The binder covered a largely helical surface of a bacterial helix-turn-helix protein, spanning a patch near the N-terminus and a leucine- and valine-rich face in the C-terminal half.

Target sequence: MELTSIGKNIRKFRHALSLRLEDLAEKAGLSVNYVGALERGEKFPSLGSFILIANALEVSADLLLADVLTAGYTVKESLLAEKLDGLSVPQRNQVYTVLDALLQTIQ

The starting design was a three-helix minibinder of 69 residues: SAEAAKALEILPVYREIVLLKLIRTGRDTSENIRMAIEAHRLMVRFVEENDATLEGLAEAASEIIRRVQ

All structures and binding changes described here were computed, not measured. Each mutant was made from the running best, initially the starting design, and compared with it.

The first mutant combined Y14R and Q69N. Binder Y14, in helix 1, had rested against target V98, L99 and L102, and the terminal Q69 against target T105. The predicted interaction with the target suffered. The mutant could not be placed reliably; a charge facing nonpolar residues was a plausible cause, although neither change was isolated.

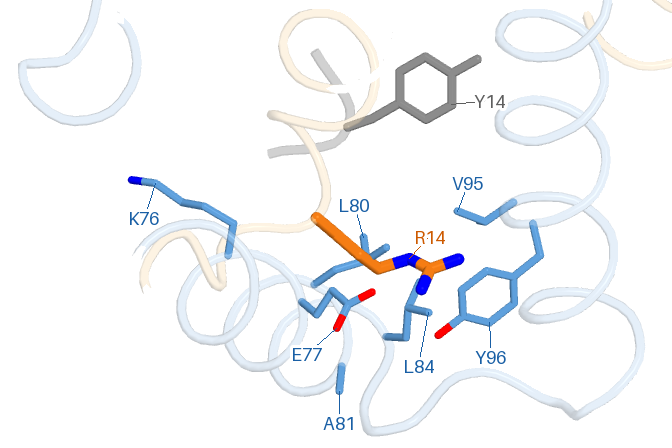
Y14R overlaid on the earlier pose, with the old side chain gray, the new one orange and target residues, including L80, L84 and V95, blue. Dashes in these pictures mark polar contacts in a single prediction; the description keeps to bonds found in a majority of the models.

E3Q and M35K altered a helix 1 glutamate that grazed target Q91 and a helix 2 methionine that met target I106. With both, the running best was roughly matched as a predicted binder. Q3 remained peripheral and K35 shifted to target T105, suggesting tolerant positions.

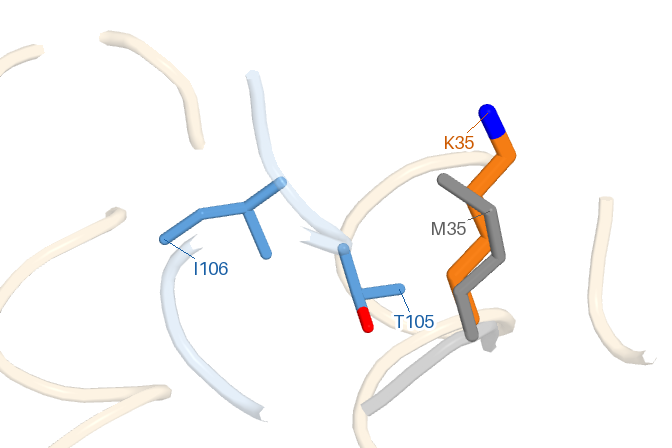
M35K beside target T105 and I106.

A61S added a hydroxyl to a helix 3 residue touching target V98. When it was made, computed binding stayed about level. Serine kept the contact, probably because it was nearly as small as alanine.

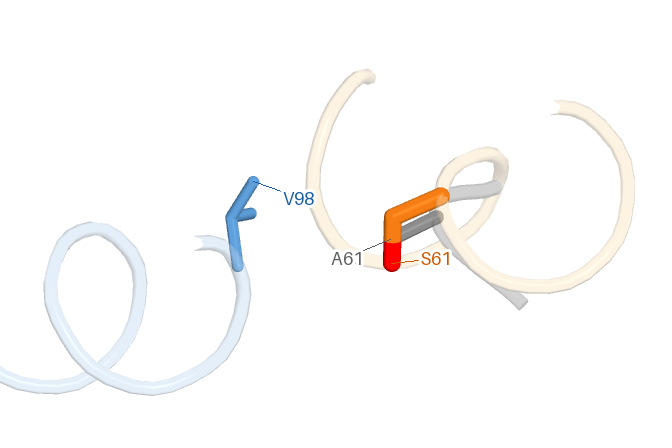
A61S beside target V98.

Next examined was Y14L, at the tyrosine facing target V98, L99 and L102. Predicted binding was enhanced, and the mutant became the running best. Leucine retained those partners and added target L80 and V95, although binder K21 and L54 lost some contacts. A branched aliphatic side chain apparently fitted this hydrophobic patch better than a larger ring bearing a hydroxyl.

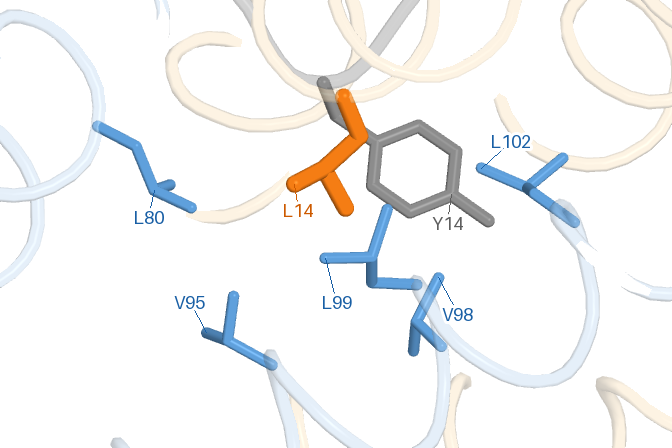
Y14L among target L80, V95, V98, L99 and L102.

E16D was paired with L54F. Binder E16, in helix 1, had hydrogen-bonded to target S60, touched L63 and formed a salt bridge with K76; binder L54, in helix 3, had met target Q91, Q94 and V95. The modelled effect on binding was neutral. The shorter aspartate kept only K76, while phenylalanine added target L87. The surviving salt bridge may have limited the cost of shortening.

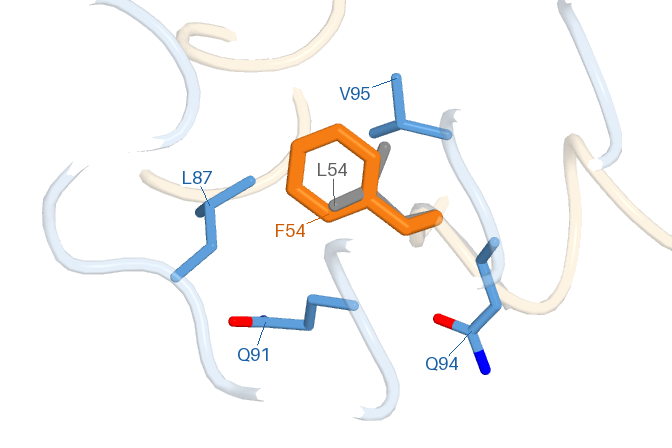
L54F near target L87, Q91, Q94 and V95.

L20P and L54S replaced a helix 1 leucine lying against target L63, Y73 and K76 and the leucine beside target Q91, Q94 and V95. Compared with the running best, they produced far looser predicted binding. No dependable bound arrangement emerged. Proline, which lacks a backbone amide hydrogen, probably disrupted helix 1, though serine may have contributed.

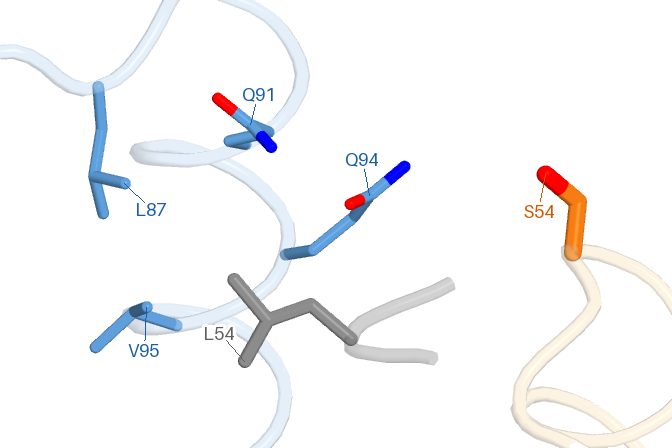
L54S overlaid on the earlier pose, near target L87, Q91, Q94 and V95.

I17M and S30P changed a helix 1 isoleucine contacting target Y73, K76 and L80 and a serine contacting target H15. The predicted interaction benefited, and both were carried forward. Methionine also reached target E77, while proline stayed on H15. Either the longer reach or proline's stiffening of the start of helix 2 could have helped.

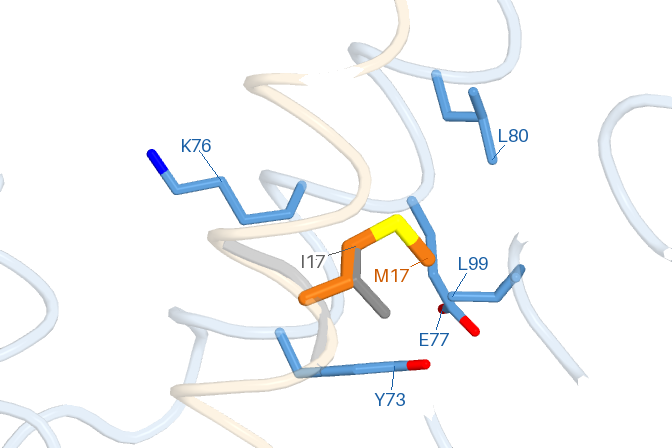
I17M among target Y73, K76, E77 and L80.

M17I and L54F were then combined, at binder residues touching target Y73, K76, E77 and L80, and target Q91 and V95, respectively. The running best was about equalled in predicted binding. Isoleucine gave up E77, and phenylalanine added target L87 and Q94. The tolerated reversal hinted, without proof, that S30P had mattered in the preceding gain.

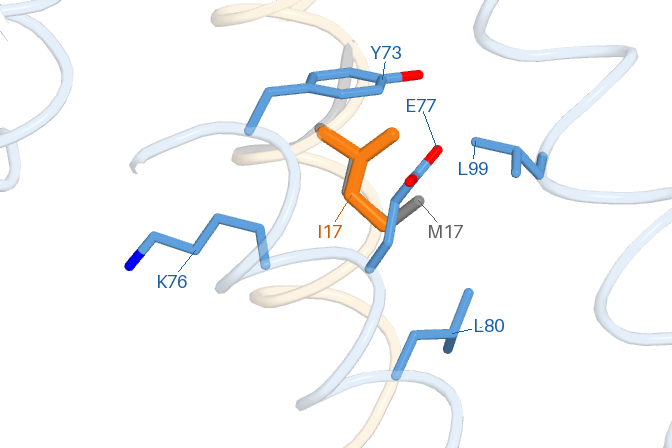
M17I among target Y73, K76, E77 and L80.

L22A trimmed a helix 1 leucine that leaned on target I106. With this change, computed binding went up, and it was kept. Alanine still touched I106, which binder K21 and N32 now also reached, and binder M35 gained target T105. Removing bulk probably let the target's C-terminal end settle closer.

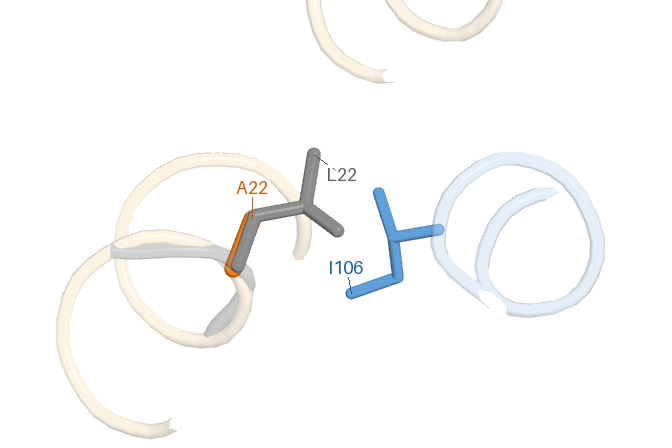
L22A beside target I106.

M17L and L54P were examined together, replacing the methionine on target Y73, K76, E77 and L80 and the leucine on target Q91 and V95. Predicted binding was essentially unaffected. Leucine preserved the methionine's partners, whereas proline only brushed target Q94. Side-chain contacts at binder position 54 thus seemed dispensable, and its place early in helix 3 may have accommodated proline.

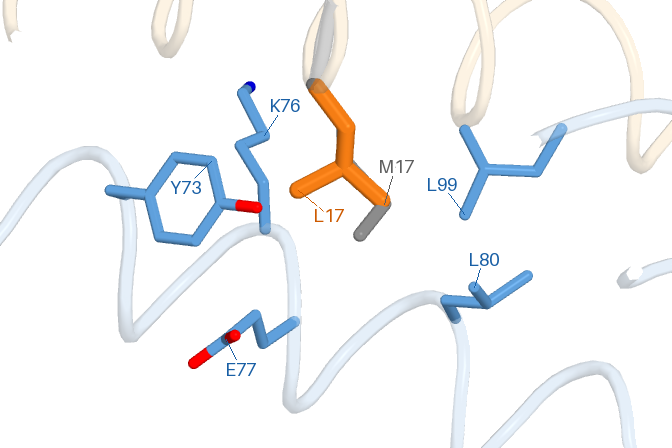
M17L among target Y73, K76, E77 and L80.

I33F enlarged a helix 2 residue that sat against target F13 and A16. Its effect on modelled binding was detrimental. The ring kept both and added target K12, and binder R15 gained a hydrogen bond to the backbone of target E58. These contacts did not explain the decline.

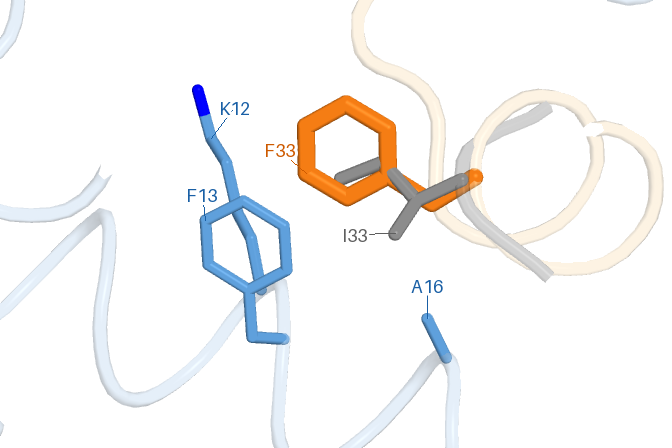
I33F near target K12, F13 and A16.

I33L and I37M changed that same isoleucine and another, one turn along, that scarcely reached target L17. Relative to the running best, they produced tighter predicted binding, and both were retained. Binder L33 met target K12 and F13, binder M37 met target F13 and L17, and the R15 hydrogen bond appeared again. Flexible aliphatic side chains may have fitted better around F13, but neither change could be credited alone.

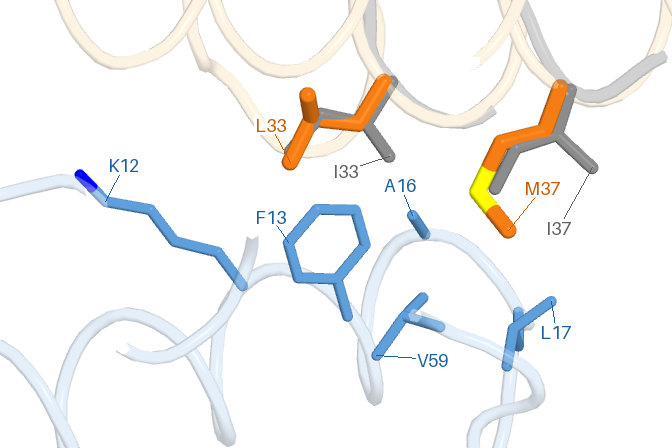
I33L and I37M near target K12, F13, A16 and L17.

L14N and I23T introduced polar groups into helix 1, where L14 had engaged target L80, V95, V98, L99 and L102, and I23 target F13, L63 and A66. The predicted interaction suffered greatly. Asparagine held only L99, and threonine merely skimmed L63 and A66. Lost hydrophobic burial was the likely cause, with each site's share unresolved.

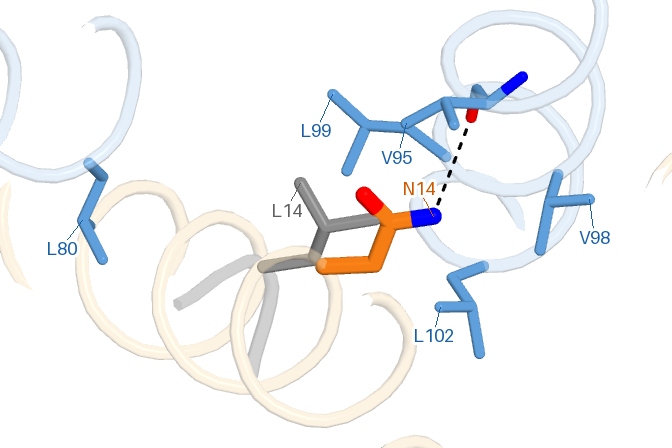
L14N among target L80, V95, V98, L99 and L102.

V13Y and D28Y replaced a helix 1 valine on target L79 and L80 and a loop aspartate salt-bridged to target K12. The running best remained by far the better predicted binder. Binder Y13 traded L80 for target K83, and Y28 lost the salt bridge. Crowding at position 13, the missing charge pair, or both could have been responsible.

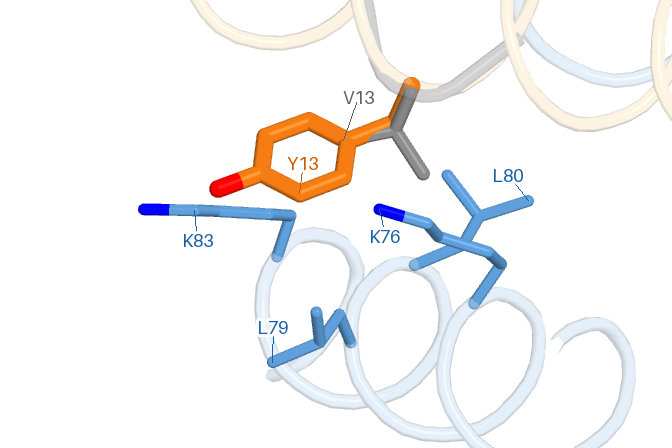
V13Y near target K76, L79, L80 and K83.

R15V removed the helix 1 arginine that hydrogen-bonded to the backbone of target E58. When it was made, computed binding went down. Valine touched target L102 instead, which apparently did not compensate for the polar link to the target's loop.

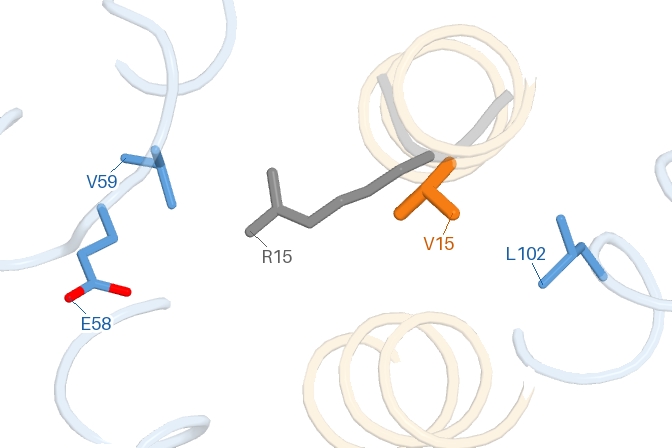
R15V with target E58, V59 and L102.

L54F was examined alone, at the leucine contacting target Q91 and V95. Predicted binding was little affected. The ring again added target L87 and Q94, while binder E55 lost its packing against Q94. As before, extra contact at this position seemed to bring no net benefit.

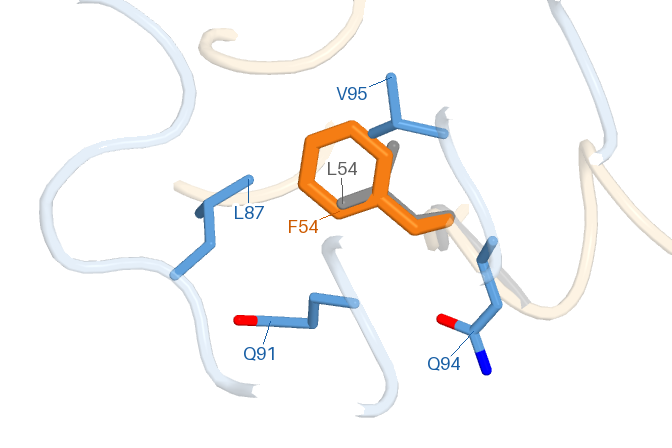
L54F beside target L87, Q91, Q94 and V95.

E55Y replaced a helix 3 glutamate that lay against target Q94 and hydrogen-bonded to it through the binder's backbone. The effect on modelled binding was neutral. Tyrosine kept both interactions, presumably because a backbone bond depends little on the side chain.

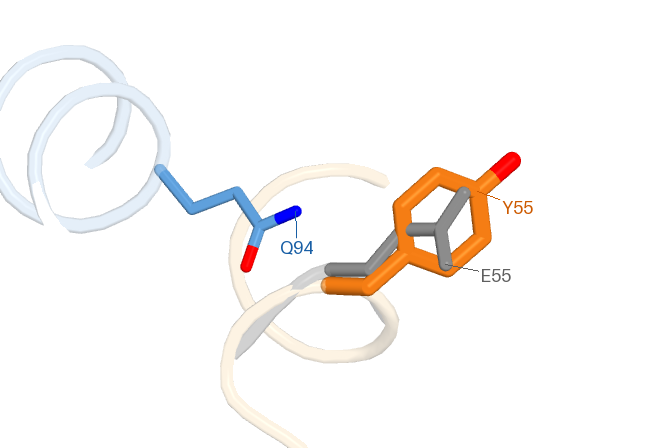
E55Y beside target Q94.

The best design overall carried Y14L, I17M, L22A, S30P, I33L and I37M. It was predicted to bind far better than the starting design, with a confidently modelled interface.

Final sequence: SAEAAKALEILPVLREMVLLKAIRTGRDTPENLRMAMEAHRLMVRFVEENDATLEGLAEAASEIIRRVQ

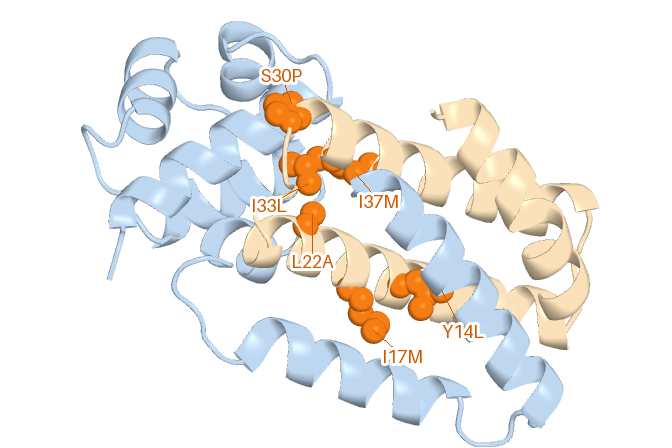
The final complex, with the target pale blue, the binder pale orange and side chains differing from the start as orange spheres.

Overall, the predictions favored a hydrophobic face on binder helix 1, with leucine at position 14 against target L80 and the V95 to L102 stretch, methionine or a similar aliphatic residue at 17, and a small residue at 22 beside target I106. Arginine at 15, reaching the target E58 backbone, was preferred to valine. In helix 2 they favored P30, with L33 and M37 around target F13, although these came from paired changes. Binder positions 3, 35, 54, 55 and 61 tolerated substitution without gain.

The predictions argued against phenylalanine at binder position 33. On the less certain evidence of paired changes, they also favored keeping binder V13, L20, I23 and the D28 salt bridge to target K12, and avoiding charged or polar residues at 14, a bulky ring at 13 and proline within helix 1.